Side-chain changes in a minibinder designed against a molybdopterin synthase sulfur carrier subunit

Target, the molybdopterin synthase sulfur carrier subunit from unclassified Chloroflexota: MARLRIPTVLRPLAGGAAVVDVPAGSLGSLREAIRGGYPALAERVYGSDGRVREFVSVFVDGEDARDLGDDRPIGEGSEVVLLPAISGGA

Starting binder, 88 residues: MTRRLRELIREARRVKRKIAARIRRLKRERRRAPSEAVSRAIRYAQKVLQIAKNIIRYVLASVGTRPLADLEQLLEDTIADWKDVMGF

Folding the sequences together gives this model.
């Protein structure tokens, strides 16, 4: 299992949890696991195209998901961090 | 601007400065002993620093247009999250 760390403002969308266990796999399978288990959270994090929305950052073991492809491995003991971002990028 | 919002902005700026200081220390470490782990730590901290800068800018720009309690809550939550992800 990997860990998904949820920032304070998004915790209501995950039943109040600060950390949830998610299956190991890939960045793509992580997105689908979140969509299946926490659909409101997934809607806030991911656009309809599967890209991370600009109001949120997703880090996989410290690497920004925007710089990674869906086949990026997420292993046992990996940490995925969601962090609110209020930026249009740049 | 309420006293609480001013205090939260000061705290947010303080945490932002701690992140920046961490980046400077990591860059010194990388010069002495280059490693991919240190390079990743620098990139991560730089991303969190940019988020902190953007949120502080958003709060300051929003004082006249958004409820002050909402800005206070935003800062309270996100400062805690920054400290958590940076290990402060």
């Amino acid at each position: 299992m990997a860990r998904l760390r949820i920032p304070t403002v998004l915790r209501p969308l995950a039943g109040g949890a600060a950390v949830v266990d998610v299956p190991a796999g890939s960045l793509g399978s992580l997105r689908e696991a979140i969509r299946g288990g926490y659909p409101a959270l997934a809607e806030r994090v991911y656009g309809s195209d599967g890209r991370v929305r600009e109001f949120v950052s997703v880090f996989v073991d410290g690497e920004d998901a925007r710089d990674l492809g869906d086949d990026r491995p997420i292993g046992e003991g990996s940490e995925v961090v969601l962090l609110p971002a209020i930026s249009g990028g740049a | 601007m309420t006293r609480r919002l001013r205090e939260l902005i000061r705290e947010a700026r303080r945490v932002k400065r701690k992140i920046a200081a961490r980046i400077r220390r990591l860059k010194r470490e990388r010069r002495r002993a280059p490693s991919e782990a240190v390079s990743r730590a620098i990139r991560y901290a730089q991303k969190v620093l940019q988020i902190a800068k953007n949120i502080i800018r958003y709060v300051l720009a929003s004082v006249g247009t958004r409820p002050l309690a909402d800005l206070e809550q935003l800062l309270e939550d996100t400062i805690a999250d920054w400290k958590d992800v940076m290990g402060f």

The site centers on target strand residues F59, V81, L83 and P84, with A85 and I86 in the following loop. It is bordered by target R5, P7, T8 and R11 and by an acidic stretch comprising G62, E63, D64 and D67. The binder meets it with helices 2 and 3. All structures here are computed, and the binding outcomes are derived from them without measurement. Each variant is made from, and compared with, the best design so far, called the template. Residues belong to the binder unless assigned to the target.

Y44I changes a helix 2 tyrosine that rests on target F59 and G62. The variant comes out behind in the prediction. I44 reaches only target G62, and K47 loses its salt bridge to target D67, although R40 gains a contact with target D61. The shorter, branched side chain probably cannot cover the target phenylalanine as the ring does.

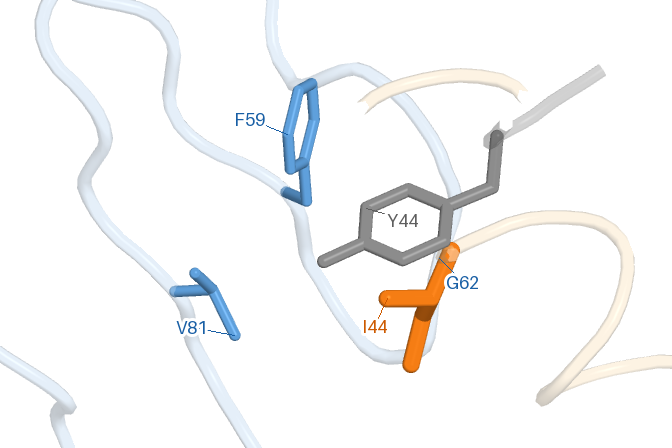
Y44I near target F59, G62 and V81, with the old side chain in gray, the new one in orange and target residues in blue. Here and below, any dashes link polar atoms that lie close in one sampled model; the text follows the consensus of the predictions, so the two can differ.

Y44S removes the same ring, together with D77E in helix 3, where the aspartate lies against target T8. Predicted affinity decreases sharply. The binder shifts, S44 hydrogen-bonds to the backbone of target D64, and E77 forms hydrogen bonds with target T8 and a salt bridge with target R11. However, neither residue 44 nor I51 now covers target F59, and K47 sits near the like charge of target R66. The new polar contacts apparently do not repay the lost packing.

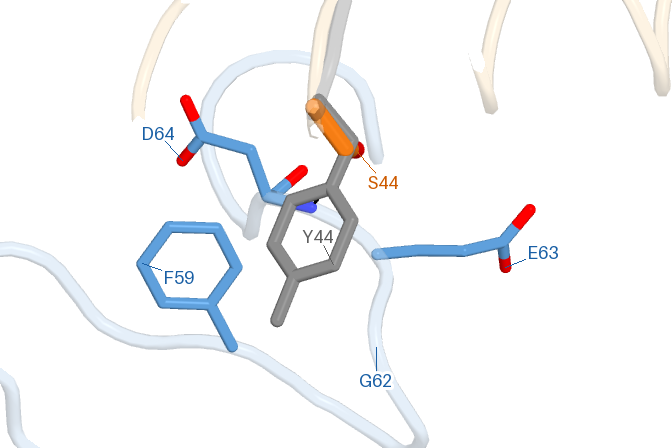
Y44S near target F59, G62, E63 and D64, with the old binder laid onto the new pose.

I51H and I55Y replace two helix 2 isoleucines, the first contacting target F59, L83 and A85 and the second target I86. The pair is predicted to impair binding severely. No reliable complex emerges, so new contacts cannot be assigned. A polar histidine and a bulky tyrosine may both fit this nonpolar surface poorly.

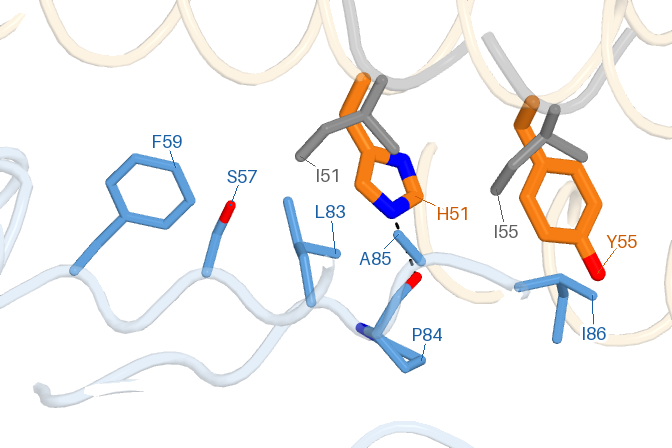
I51H and I55Y near target F59, L83, A85 and I86.

D81Y changes a helix 3 aspartate that lies against target P7 and T8 and hydrogen-bonds to the side chain and backbone of T8. This variant falls far behind in the prediction, and its placement on the target is uncertain. Tyrosine presumably cannot reproduce the short-range hydrogen bonds of a compact carboxylate.

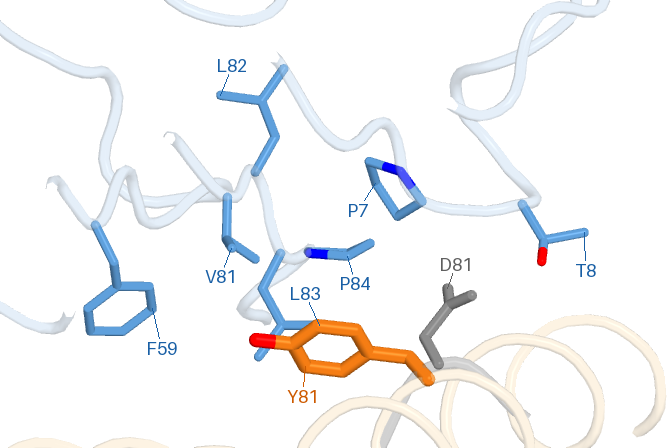
D81Y near target P7, T8 and L83, with the variant laid onto the earlier design's pose.

N54F and I55L alter neighbors in helix 2, where N54 only grazes target I86 and I55 sits against it. Predicted affinity drops steeply. F54 contacts target I86 and G88, L55 keeps target I86, and D77 reaches target V9, while the salt bridge from K47 to target D67 disappears. Extra nonpolar contact at this loop seems insufficient to offset a disturbance elsewhere.

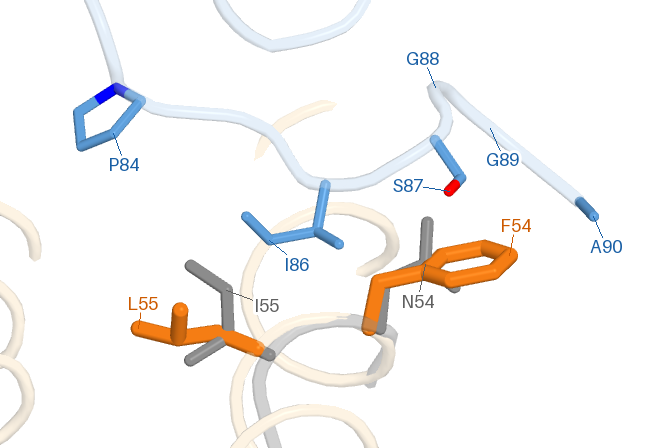
N54F and I55L near target I86, S87 and G88.

N54Y with I55L places a different ring at the same spot beside target I86. The prediction puts it well behind the template. Y54 finds no stable partner, L55 still touches target I86, and K47 loses its salt bridge to target D64. Either an aromatic residue at 54 or the leucine common to both variants could be responsible.

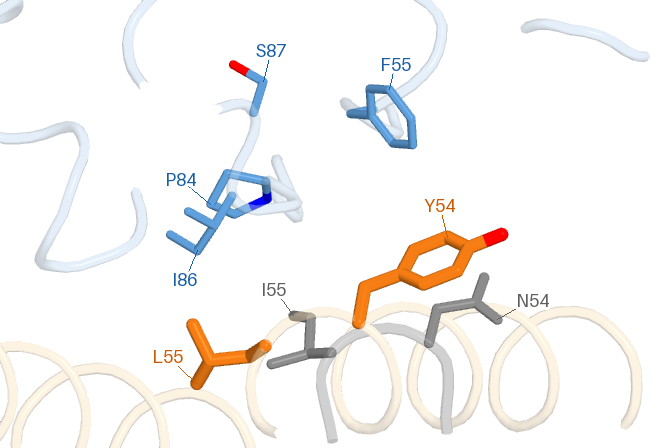
N54Y and I55L near target P84, I86 and S87.

N54S shortens the residue at the edge of target I86, while D77E lengthens the one against target T8. Together they are predicted to impair binding. S54 still only brushes target I86 and E77 remains on target T8, so the contacts offer no explanation.

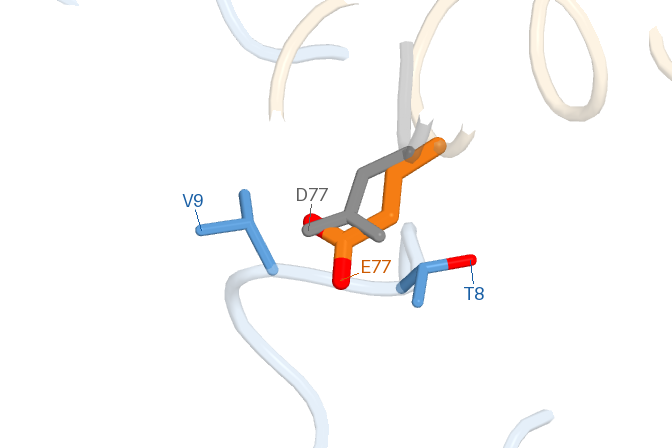
D77E near target T8 and V9.

V48I adds a carbon to a helix 2 valine that contacts target L83. Predicted affinity increases, and this variant becomes the template. I48 lies against target F59 instead, joining Y44, K47 and I51, while I51 and V85 also lose contact with target L83. Fuller enclosure of the phenylalanine plausibly outweighs these losses.

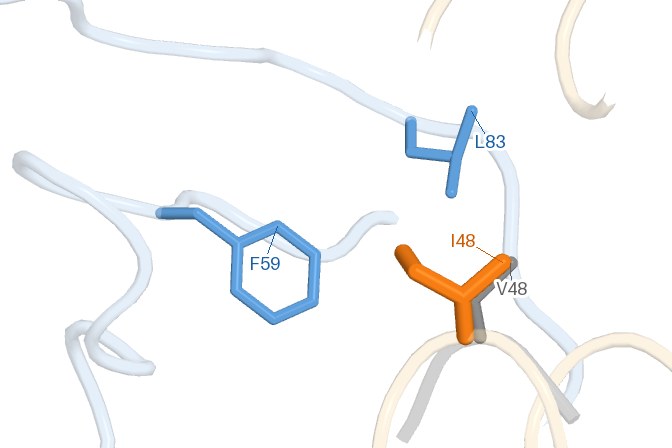
V48I near target F59 and L83.

K47V replaces a helix 2 lysine that lies along target F59 and D64 and forms salt bridges with target D64 and D67. It is paired with W82V in helix 3, where the tryptophan makes marginal contact with target L83. The result is a large decrease in predicted affinity. V47 retains target F59 but cannot pair with the acids, V82 has no lasting target contact, and I51 loses target A85. The missing charge is a likely cause, though removing the tryptophan may also unsettle the binder.

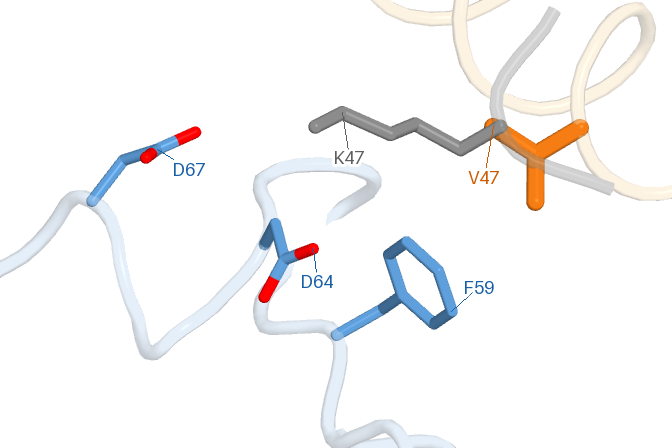
K47V near target F59, D64 and D67.

D81L substitutes a nonpolar residue for the aspartate that touches target P7 and hydrogen-bonds to target T8. Binding is predicted to suffer greatly, and no dependable binding mode is found. Leucine is much closer to aspartate in size than tyrosine is, which points to lost polar bonding more than to bulk alone.

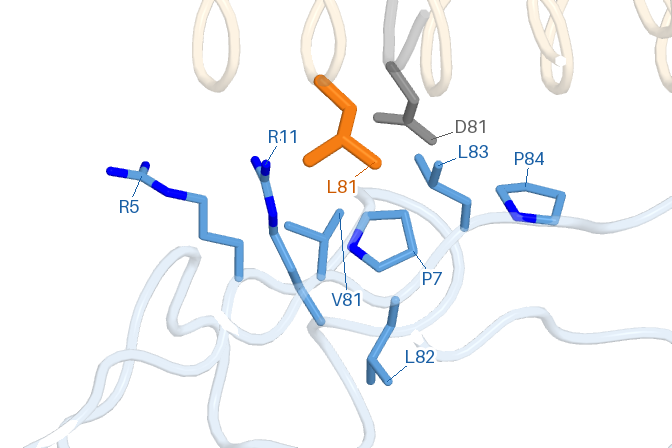
D81L near target R5, P7, R11 and L83.

Y44R exchanges the ring on target F59 and G62 for a flexible cation, alongside T78V at a helix 3 position with no regular target contact. The pair comes out far behind in the prediction, without a trustworthy pose. The loss is consistent with a need for the ring, despite the acidic target residues nearby, but an effect of T78V cannot be excluded.

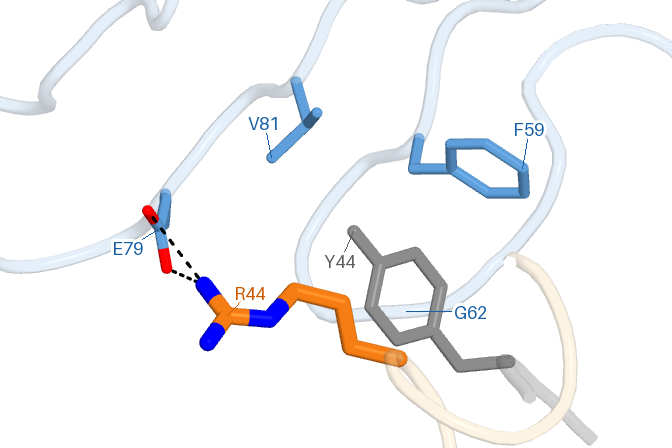
Y44R near target F59, G62, E79 and V81.

Y44H puts a smaller, more polar ring in place of the one on target F59 and G62, and D81A removes the carboxylate bonded to target T8. Predicted affinity is much lower, and the binder has no well-defined position. Given the earlier changes at 81, D81A might suffice for this, leaving the histidine's effect unknown.

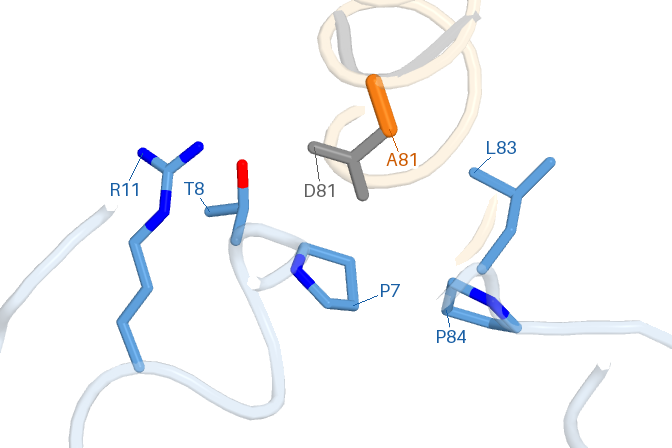
D81A near target P7, T8 and R11, with the variant laid onto the earlier design's pose.

A52V and N54D both lie in helix 2, where A52 makes no consistent target contact and N54, in the current template, rests on target I86. The combination is predicted to improve binding and is carried forward. V52 stays off the target and D54 just reaches target S87. Farther away, D81 gains a salt bridge with target R11 and V85 regains target L83. The benefit may thus be indirect, through a small adjustment of the helices, and cannot be assigned to either mutation.

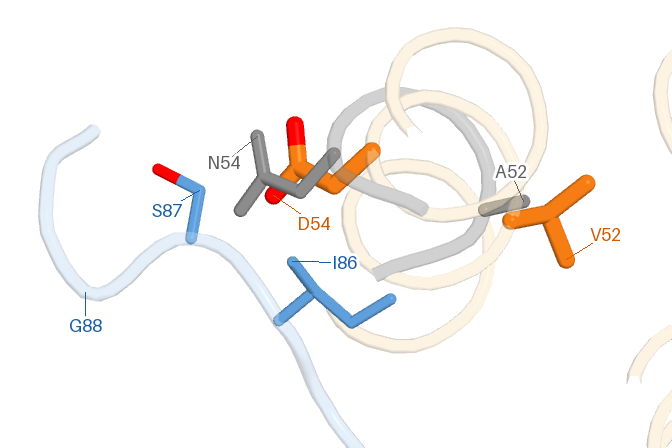
N54D and A52V, shown with target I86, S87 and G88.

D81F replaces the aspartate now engaging target P7, T8 and R11, while V85E puts a charge where valine meets target L83. The variant trails far behind in the prediction and yields no credible complex. Each mutation plausibly mismatches its surroundings, with a nonpolar ring facing hydrogen-bond donors and a carboxylate facing a nonpolar strand.

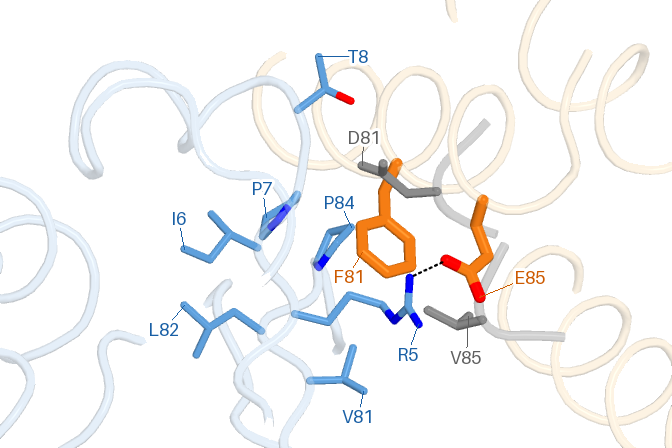
D81F and V85E near target R5, P7, T8 and V81.

D77E, this time alone, extends the acid against target T8 by one methylene. Predicted affinity decreases. E77 keeps the same contact, so the cause is not evident, although a longer side chain may cost more to hold in place. This mutation could account for part of the earlier losses in variants containing it.

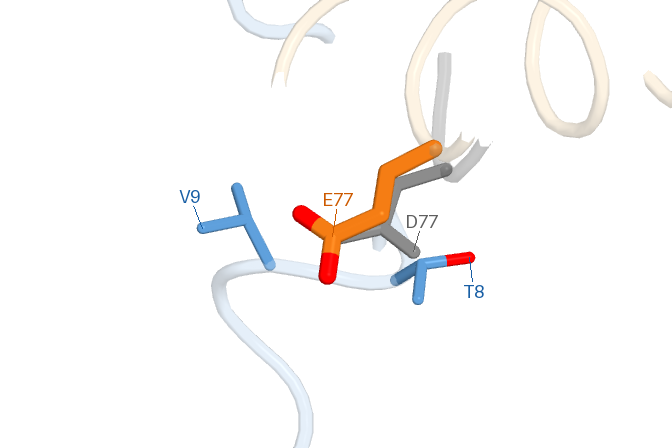
D77E beside target T8 and V9.

D54Q changes the aspartate skimming target S87, and Y58L changes a helix 2 tyrosine that rests on target I86. These mutations are predicted to impair binding. Both new residues contact target I86, and Q54 also hydrogen-bonds to its backbone. Losing the broad ring or the negative charge may cost more than that bond provides.

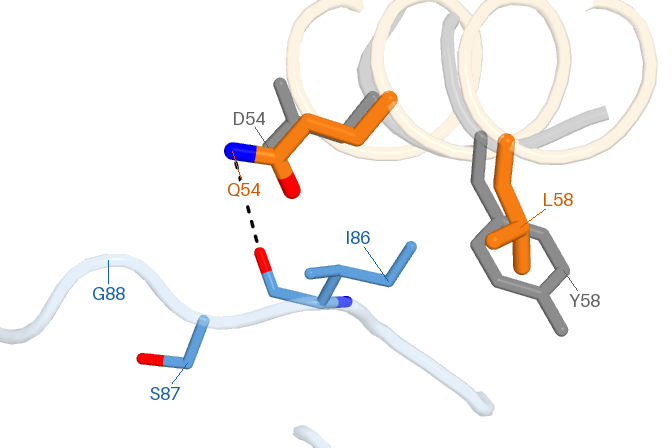
D54Q and Y58L near target I86, S87 and G88.

Y58Q replaces the same tyrosine on target I86, with D77T at the contact with target T8. This design also comes out behind in the prediction. Q58 and T77 keep their predecessors' partners, leaving the loss unexplained and its source unresolved.

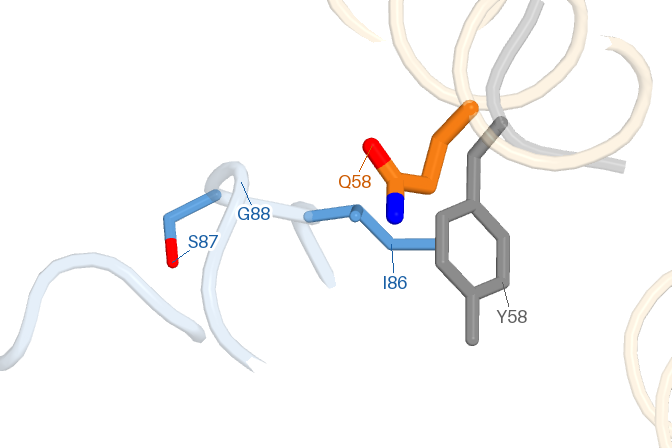
Y58Q near target I86, S87 and G88.

E11D in helix 1 and L74F in helix 3 change residues that make no sustained contact with the target. The prediction places this variant ahead, and it becomes the template. F74 reaches target P84, D11 remains off the interface, and V85 loses target L83. Aromatic rings pack well against proline, making L74F the likelier contributor, although it is not tested alone.

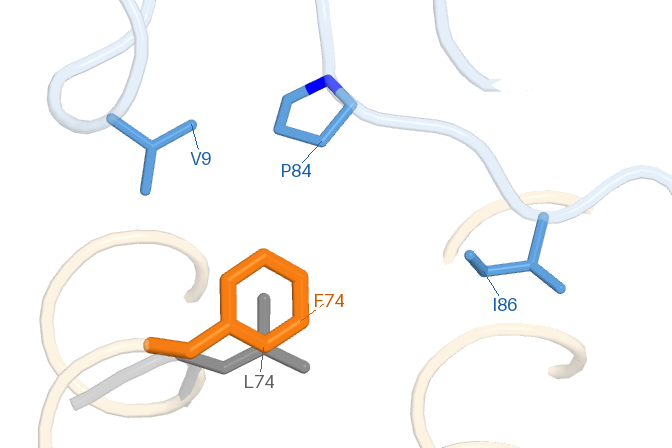
L74F near target V9, P84 and I86.

R40L alters a helix 2 arginine in glancing contact with target E63, and Y58R replaces the tyrosine on target I86. Predicted affinity is essentially unchanged, and the template is retained. L40 contacts target G62, while R58 lies against target I86, perhaps using its long aliphatic stem in place of the ring. Both positions may be tolerant, or the two effects may cancel.

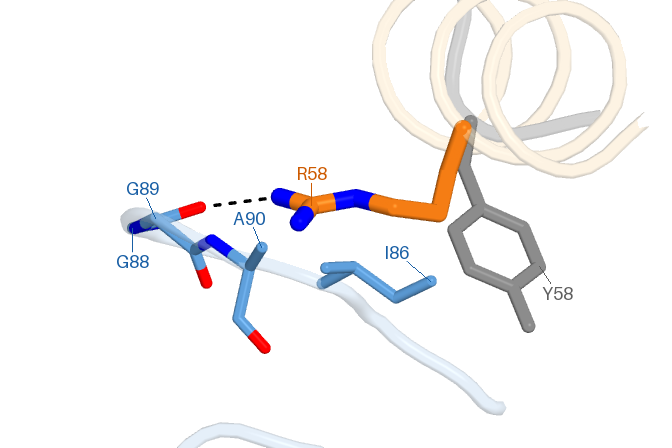
Y58R near target I86, G88, G89 and A90.

The best design carries E11D, V48I, A52V, N54D and L74F. It comes out far ahead of the starting binder in the prediction, with a confidently modelled interface.

Its sequence is: MTRRLRELIRDARRVKRKIAARIRRLKRERRRAPSEAVSRAIRYAQKILQIVKDIIRYVLASVGTRPLADLEQFLEDTIADWKDVMGF

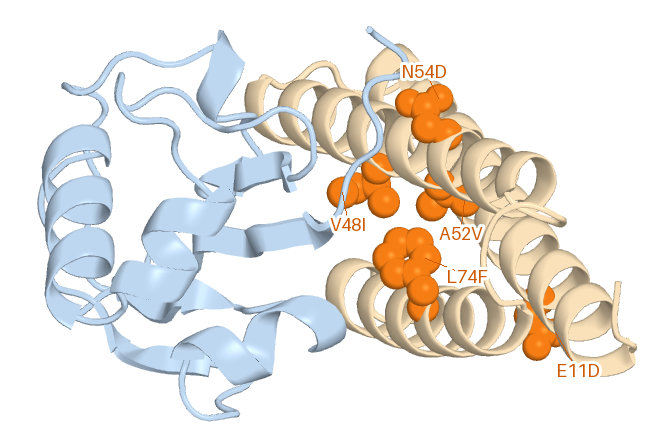
The final complex, with the target in pale blue, the binder in pale orange and side chains that differ from the start as orange spheres.

The predictions favor a binder that encloses target F59 with a tyrosine at 44, isoleucines at 48 and 51, and the stem of K47, whose charge pairs with target D64 and D67. In helix 3 they favor aspartate at 81, hydrogen-bonded to target T8 and paired with target R11, and aspartate over glutamate at 77. D84 keeps a salt bridge with target R5, though it is never varied. Nonpolar contacts from F74 to target P84 and from V85 to target V81 extend the interface, whereas close packing on target L83 appears dispensable. Target I86 is met by D54 and Y58, with arginine a possible alternative at 58.

The predictions most clearly disfavor nonpolar or aromatic residues at 81 and loss of the tyrosine at 44. With less certainty, because the mutations come in pairs, they also disfavor removing the charge at 47, placing polar residues at 51 or 85, and combining an aromatic residue at 54 with leucine at 55. Added hydrogen bonds or salt bridges are not enough to raise predicted affinity when the packing around target F59 is lost.